Scientist: What surface does this nanobody cover on its target, S-protein homolog 17 from Brassicaceae? Here are the starting sequences.

Target: MKNLSIFMFVFSLCMFGHVSRARIRIANELKFKKNLWMRCYSKDDVLGPHIIPIGGHFLDYFGTNFWGTTRFMCTLRQGPNYIHYQSFTAFKLFSMEDHGGLWDWRAREDGIYLKKEGNKFIKNPVNMHKVYDWIN

Nanobody: QVQLQESGGGLVQPGGSLRLSCAASGTLSGTSVMGWYRQAPGKERELVASIDGKGRTAYAESVEGRFTISRDNVKNTLYLQMNSLKPEDTAMYYCRDFTDDSWGQGTQVTVSS

The two are predicted to dock like this:
């Protein structure tokens, strides 16, 4: 049955997520010894608030859920009194490689950059690129 | 307001280790963000490690792989394990509670041959 085969295929791929946990990385690549403030949340978890030292990063591992609804929203803040900020979707399951993949965010002076790495079975990487400007 | 007191500083040879402690006089919030700063003579204080209430950590690039921050919420104590110490790690080390904006008085770490 076509529907049963699709179900078994989807179930098998979701089980990979439980074995190989996905990751969010947030790196502070700002200048002038500036700290980076962060807070993220999903339906099931709150990451932070946290403060990332210059040149440092925050890394969190999590399981992706069976139904593919895992999503993290993040706010990053920097500058004097943390007035420069951005809020954005920091992780969302778009494709099979996101089950156990890495979303690698870099906070830079001119904006927020993303590099994606797939999981160990599907390597489909996304090269480092700017996604957001800071809101001032 | 929580009062913080650092200890464990001292004189150590390059490549040596020290463990700093920061005792809190009150109960730390389970959501508090805490960190270790250092200040060398003539330099600004800089954050070198931070930890949130759930134990997730972040480190400055200059100390990553060598320093480990941890906290014990039962003992209300923050720790900094410093390994592979270098002369450039010489500084006054301060503990801070970001939630309460509290500082300790500092403990001196000196790394020299």
């Amino acid at each position: 049955m076509k529907n049963l085969s699709i179900f078994m295929f989807v179930f098998s791929l979701c089980m990979f997520g439980h074995v190989s946990r996905a990751r969010i990385r947030i790196a502070n690549e700002l200048k002038f010894k500036k700290n980076l403030w962060m807070r993220c949340y999903s339906k099931d978890d709150v990451l932070g608030p946290h403060i990332i030292p210059i040149g440092g990063h925050f890394l969190d591992y999590f399981g992706t859920n069976f139904w593919g609804t895992t999503r993290f929203m993040c706010t990053l803040r920097q500058g004097p009194n943390y007035i420069h900020y951005q809020s954005f979707t920091a992780f969302k399951l778009f494709s099979m490689e996101d089950h156990g993949g890495l979303w690698d965010w870099r906070a830079r002076e001119d904006g927020i950059y993303l590099k994606k790495e797939g999981n160990k079975f599907i390597k489909n990487p996304v090269n480092m690129h700017k996604v957001y400007d800071w809101i001032n | 307001q929580v009062q913080l007191q650092e200890s464990g500083g001292g004189l150590v040879q390059p490549g040596g280790s020290l463990r700093l402690s920061c005792a809190a006089s009150g109960t730390l919030s389970g959501t508090s963000v805490m960190g270790w700063y250092r200040q060398a003579p003539g330099k600004e204080r800089e954050l070198v490690a931070s930890i949130d209430g759930k134990g997730r950590t972040a480190y400055a690039e200059s100390v990553e792989g060598r320093f480990t921050i941890s906290r014990d919420n039962v003992k209300n104590t923050l720790y900094l394990q410093m390994n592979s110490l270098k002369p450039e790690d010489t500084a006054m080390y301060y503990c801070r509670d970001f939630t309460d904006d509290s500082w300790g008085q500092g403990t001196q770490v000196t790394v020299s041959s």

Colleague: It covers short strands and their neighbouring loops, centred on the target's P49, H50, I51, I52 and P53, with charged residues at the edges. The binder meets this patch mainly through CDR2 and nearby framework, helped by F98 in CDR3. Numbering runs sequentially along each chain, with no antibody scheme. All the structures and binding effects here come from computation, and none has been measured.

Scientist: The first step is S50T/D52Y, both in the binder's CDR2. How does it fare?

Colleague: It is predicted to impair binding severely. The binder's S50 hydrogen-bonds to the target's H50 and I51 backbone, while its D52 lies against that histidine. The variant has no reliable placement on the target. A branched threonine and a large tyrosine may crowd the spot, though their effects can't be separated.

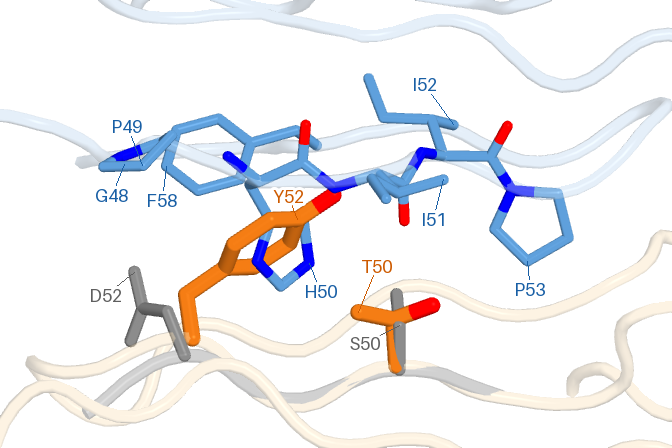
S50T/D52Y laid onto the earlier pose near target H50 and I51, with old side chains gray, new ones orange and target residues blue. Each close-up shows one of several predicted models, with close polar atoms joined by dashes; the text goes by what most predictions agree on, which may be fewer bonds.

Scientist: What about S50G/I51T, in the same loop?

Colleague: The calculation strongly disfavors it, and no dependable pose emerges. Glycine removes the hydroxyl at binder position 50. The binder's I51 only grazes the target's H50, so threonine there might instead weaken the loop's own support. Either could matter.

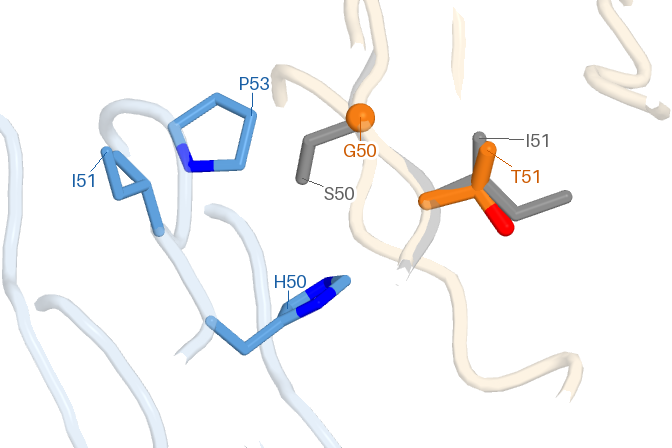
S50G/I51T laid onto the earlier pose near target H50, I51 and P53.

Scientist: Next is V33I/A58S, in CDR1 and CDR2.

Colleague: This pair is predicted to improve binding and becomes the incumbent. Where valine only brushed the target's P49, H50 and I51, the longer isoleucine rests against them. Serine keeps alanine's contact with the target's I52, leans on H50, and hydrogen-bonds to H50 and the H57 backbone. The binder's D52 takes over from S50 in bonding to the target's H50, and its K54 loses a salt bridge to the target's D45. Both mutations plausibly tighten the fit, but neither is tried alone.

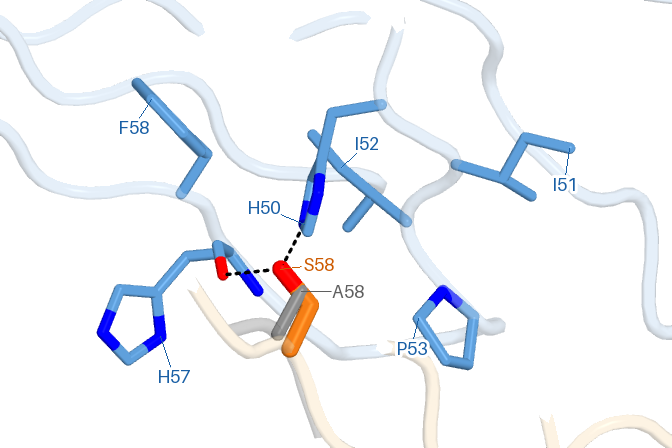
A58S near target H50, I52 and H57.

Scientist: On that background, what does D52E/S58T do in CDR2?

Colleague: It is predicted to be highly deleterious. Both original residues hydrogen-bond to the target's H50, and the variant can't be placed with confidence. Each replacement keeps the chemistry and adds just a carbon, which suggests that reach and shape matter around this histidine.

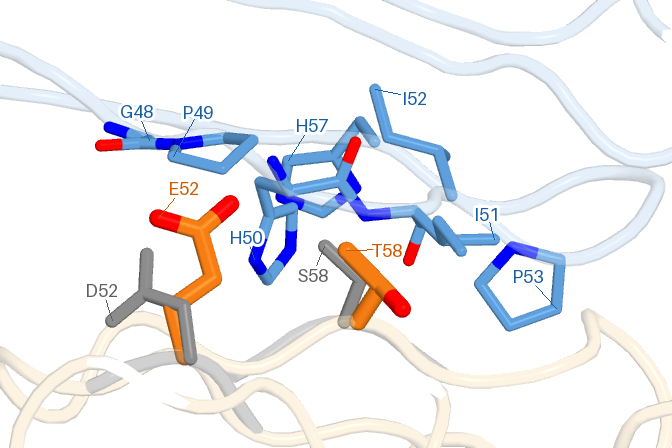
D52E/S58T laid onto the earlier pose near target H50, I52 and H57.

Scientist: And D100R, in CDR3?

Colleague: The calculation favors it, so it joins the incumbent. Neither aspartate nor arginine makes lasting contact with the target. Elsewhere, the binder's K54 gains a hydrogen bond to the target's V46 backbone. The charge reversal may act indirectly, but local contacts don't explain the gain.

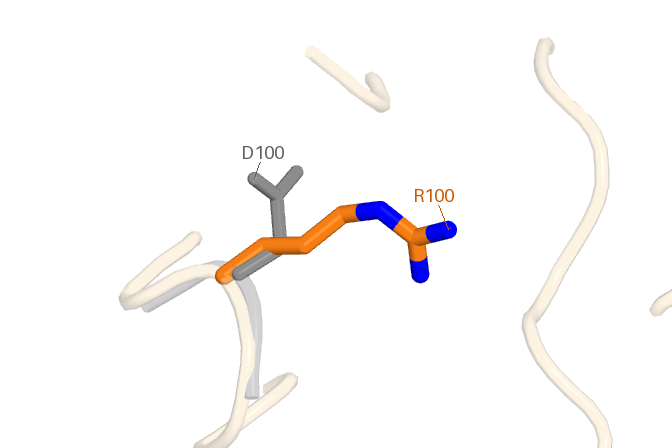
D100R, with no target residue close enough to be drawn.

Scientist: What happens with S58P alone?

Colleague: Binding is predicted to be greatly impaired, with no trustworthy pose. Proline lacks the hydroxyl of the serine that bonded to the target's H50 and H57 backbone. Since alanine was workable here, the likelier problem is the ring, which restricts the backbone and removes its amide hydrogen.

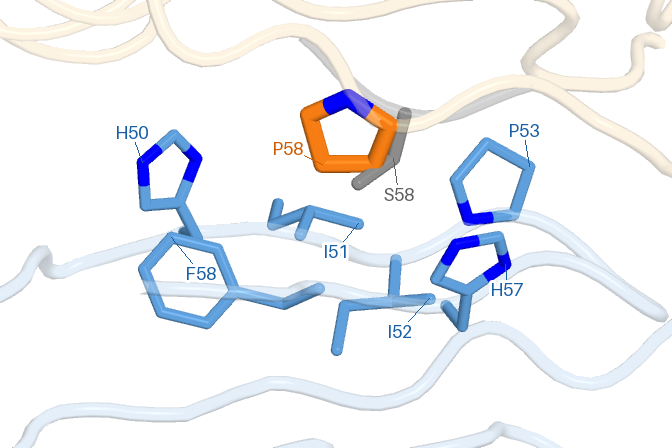
S58P near target H50, I52 and H57.

Scientist: How about D52W?

Colleague: That mutation is strongly disfavored too. The short aspartate both touches and hydrogen-bonds to the target's H50, and with tryptophan the model finds no convincing arrangement. The large ring probably can't fit or reproduce that polar contact.

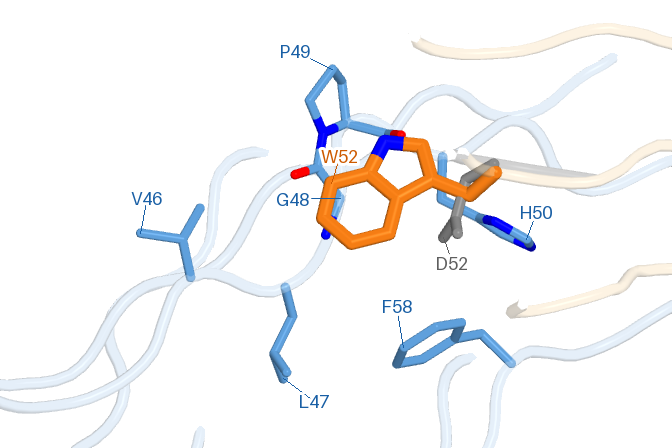
D52W laid onto the earlier pose near target P49, H50 and F58.

Scientist: Does Y59W, further along CDR2, change anything?

Colleague: It is predicted to be neutral, and the incumbent keeps tyrosine. That ring skims the target's P53, G55 and G56, while tryptophan skims P53, G56 and H57. Such light contact seems to leave room for either aromatic.

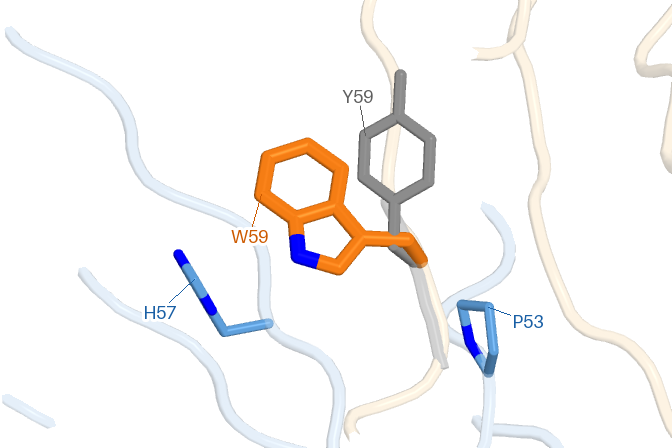
Y59W near target P53 and H57.

Scientist: What comes of T57N/F98P, in CDR2 and CDR3?

Colleague: The pair is predicted to impair binding. Asparagine, like threonine, only grazes the target's H50 and H57, and proline still touches the target's I51 as phenylalanine did. However, the binder's E46 loses its salt bridge to the target's K33, and the hydrogen bond to the target's H50 passes from D52 back to S50. The binder's L47 also reaches the target's I51. The interface appears to shift, though which mutation drives that is unclear.

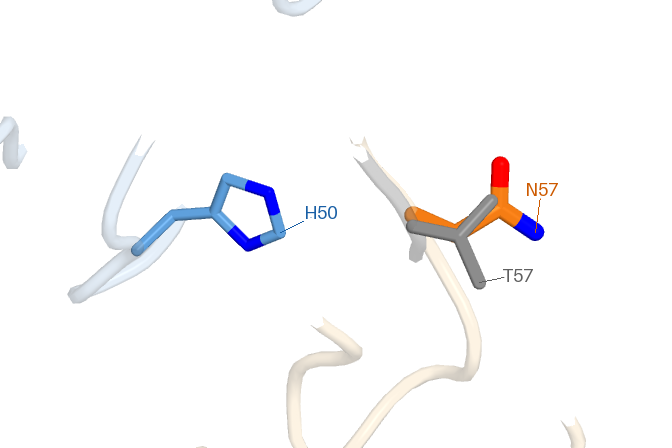
T57N near target H50.

Scientist: And G30S, in CDR1?

Colleague: The calculation shows essentially no change, so glycine stays. Neither residue engages the target consistently, leaving the added hydroxyl without an evident partner there.

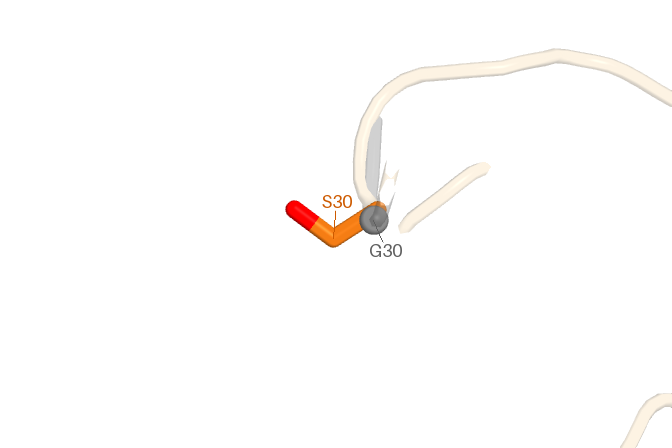
G30S, with no target residue close enough to be drawn.

Scientist: Back in CDR2, what about S58Q/Y59R?

Colleague: A large loss of binding is predicted, and the pose becomes uncertain. Glutamine is probably too long for serine's place among the target's H50, I52 and H57. Arginine replaces a tyrosine that makes only glancing contact, but it could contribute too.

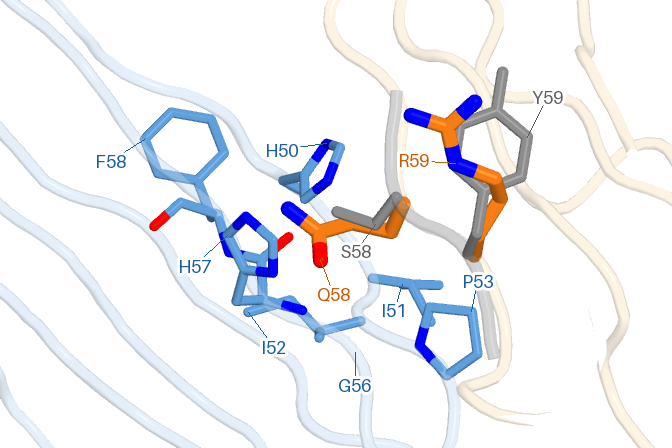
S58Q/Y59R laid onto the earlier pose near target H50, I52, P53 and H57.

Scientist: The next step is I33V/F98L, in CDR1 and CDR3.

Colleague: It is predicted to be strongly deleterious. The binder's I33 lies against the target's P49 and I51, whereas valine meets P49 and H50. Leucine keeps phenylalanine's contact with the target's I51. Meanwhile the binder's D52 lets go of the target's H50, S50 bonds to it instead, and K54 trades the target's V46 backbone for D45. Shrinking both side chains may leave the target's I51 less well covered, even though the binder's L47 now touches it.

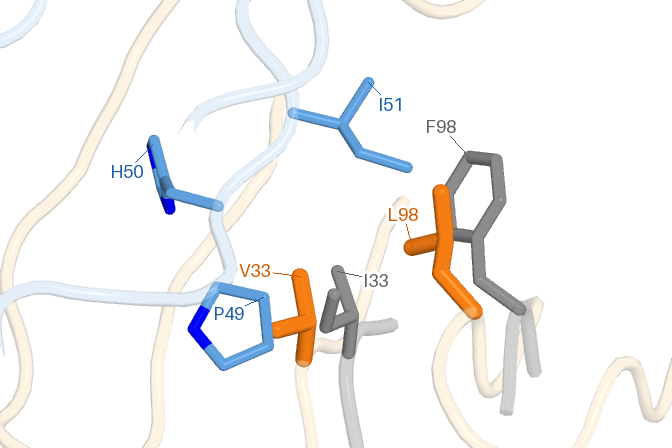
I33V/F98L near target P49, H50 and I51.

Scientist: How does R56K/T99D fare, in CDR2 and CDR3?

Colleague: It is predicted to be beneficial and becomes the incumbent. By now the binder's R56 lies on the target's F58 and forms a salt bridge with D60. Lysine keeps both interactions and adds a hydrogen bond to the target's L59 backbone. The binder's I33 regains contact with the target's H50, while K54 loses its backbone bond. Position 99 has no stable target contact either way. Lysine offers the more visible explanation, but the aspartate may share the credit.

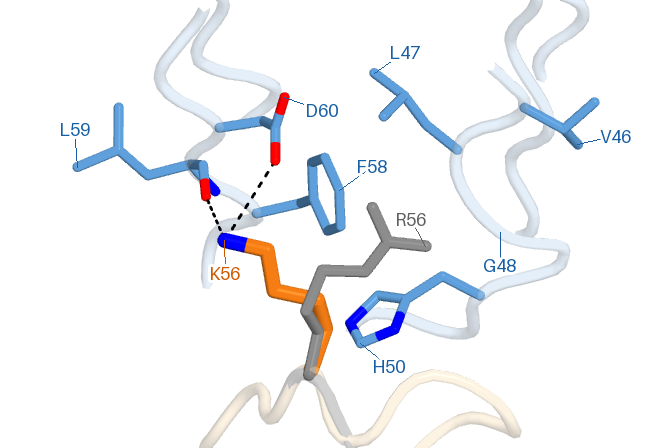
R56K near target F58, L59 and D60.

Scientist: What about T57S/S58E, in CDR2?

Colleague: The calculation disfavors it heavily and can't settle on a pose. The binder's T57 is only lightly engaged, so suspicion falls on glutamate, which brings length and charge to serine's close fit against the target's H50 and I52. The pairing leaves that unproven.

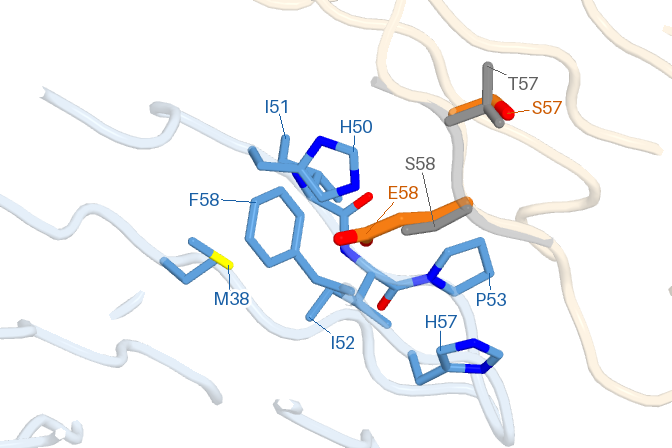
T57S/S58E laid onto the earlier pose near target H50, I52 and H57.

Scientist: And the opposite charge, S58R?

Colleague: This is also predicted to impair binding severely, with no reliable placement. Arginine is far longer than the serine that bonded to the target's H50 and H57 backbone. Variants with positive, negative and uncharged replacements all fare badly, so limited room is a better inference than charge.

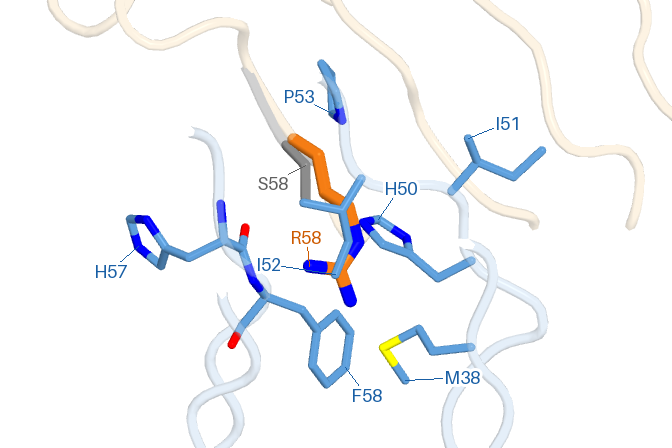
S58R laid onto the earlier pose near target H50, I52 and H57.

Scientist: What does S50P/D52P do to CDR2?

Colleague: It is predicted to be very deleterious, and no credible complex emerges. The binder's S50 bonds to the target's I51 backbone and its D52 to H50. Proline side chains can make neither bond, and they may also distort the loop.

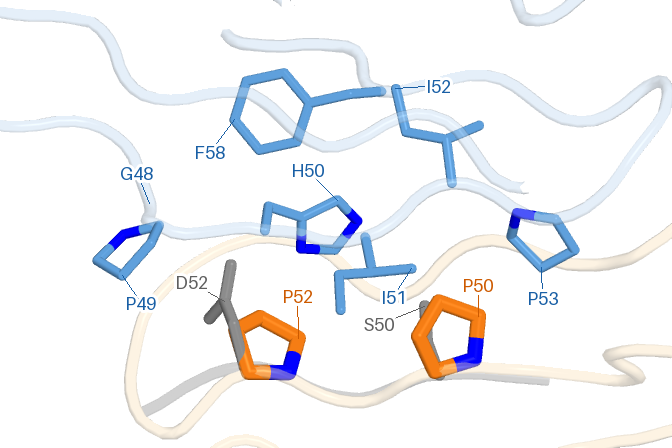
S50P/D52P laid onto the earlier pose near target H50 and I51.

Scientist: And S50Y/D52S at those positions?

Colleague: Again the calculation is strongly against it, leaving the pose unresolved. Tyrosine's hydroxyl sits much farther out than serine's, probably too far for the target's I51 backbone. Serine at binder position 52 is small but gives up the carboxylate beside the target's H50, so either mutation could be responsible.

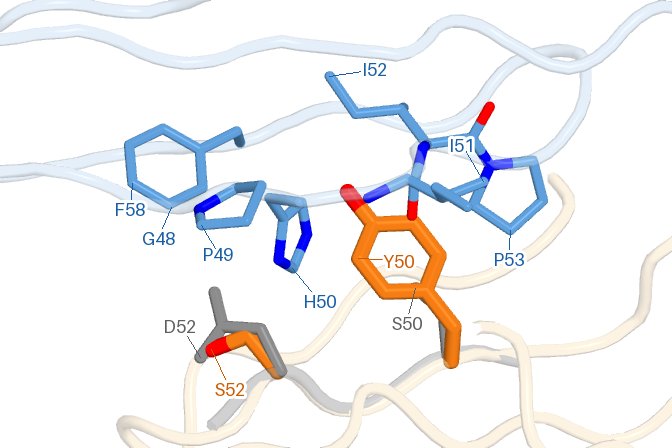
S50Y/D52S laid onto the earlier pose near target H50 and I51.

Scientist: What about G55D/K56Y, also in CDR2?

Colleague: The pair is predicted to be neutral, so the incumbent stands. Binder position 55 stays out of regular contact. Tyrosine gives up lysine's salt bridge and its bond to the target's L59 backbone, but rests on F58 and D60 and hydrogen-bonds to D60. The binder's K54 regains the target's V46 backbone, while I33 loses H50. These exchanges may roughly cancel.

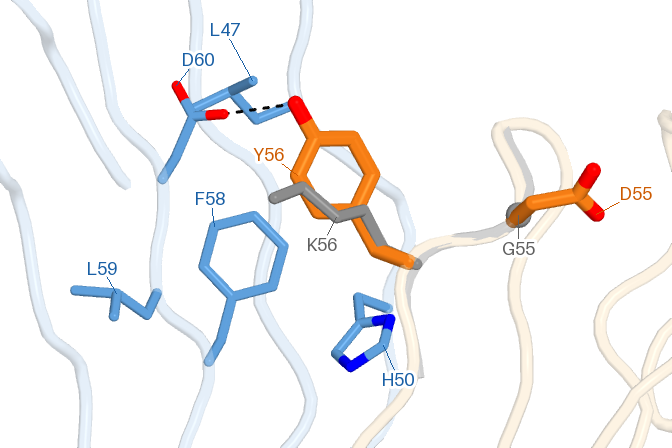
G55D/K56Y near target F58, L59 and D60.

Scientist: Which design comes out best overall?

Colleague: The one carrying V33I/R56K/A58S/T99D/D100R. It is predicted to bind much better than the start, and its modelled interface is confident.

Final nanobody: QVQLQESGGGLVQPGGSLRLSCAASGTLSGTSIMGWYRQAPGKERELVASIDGKGKTSYAESVEGRFTISRDNVKNTLYLQMNSLKPEDTAMYYCRDFDRDSWGQGTQVTVSS

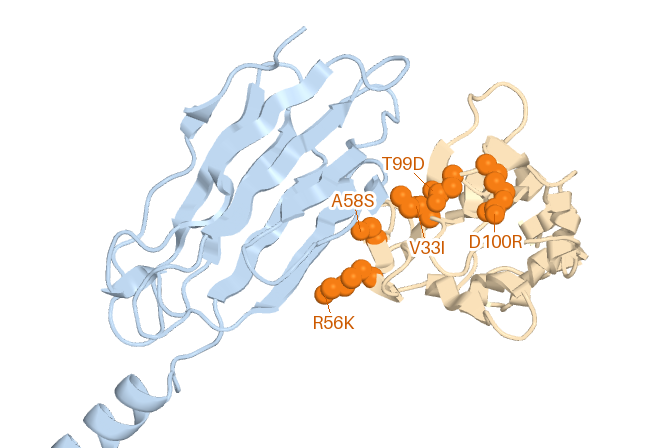
The whole final complex, with the target pale blue, the binder pale orange and side chains that differ from the start as orange spheres.

Scientist: So what does this target want from a binder?

Colleague: The predictions favor short polar side chains around the target's H50: the binder's D52 and S58 bond to that histidine, and S50 to the neighbouring I51 backbone. They favor substantial hydrophobic cover for the target's I51, from the binder's I33 and F98. At binder position 56, a side chain that lies on the target's F58 and bonds to D60 suits, whether lysine or tyrosine.

The framework also contributes, although it is never varied. Its E46 pairs with the target's K33, Y37 bonds to N35, L47 rests on N35 and P53, and E61 makes a backbone bond to I54. The favored design also carries D99 and R100, for reasons that direct contacts don't reveal.

The calculations argue against bulk or proline at binder positions 50, 52 and 58, most directly at 52 and 58, where single mutations show it. They also disfavor shrinking the binder's I33 and F98 together.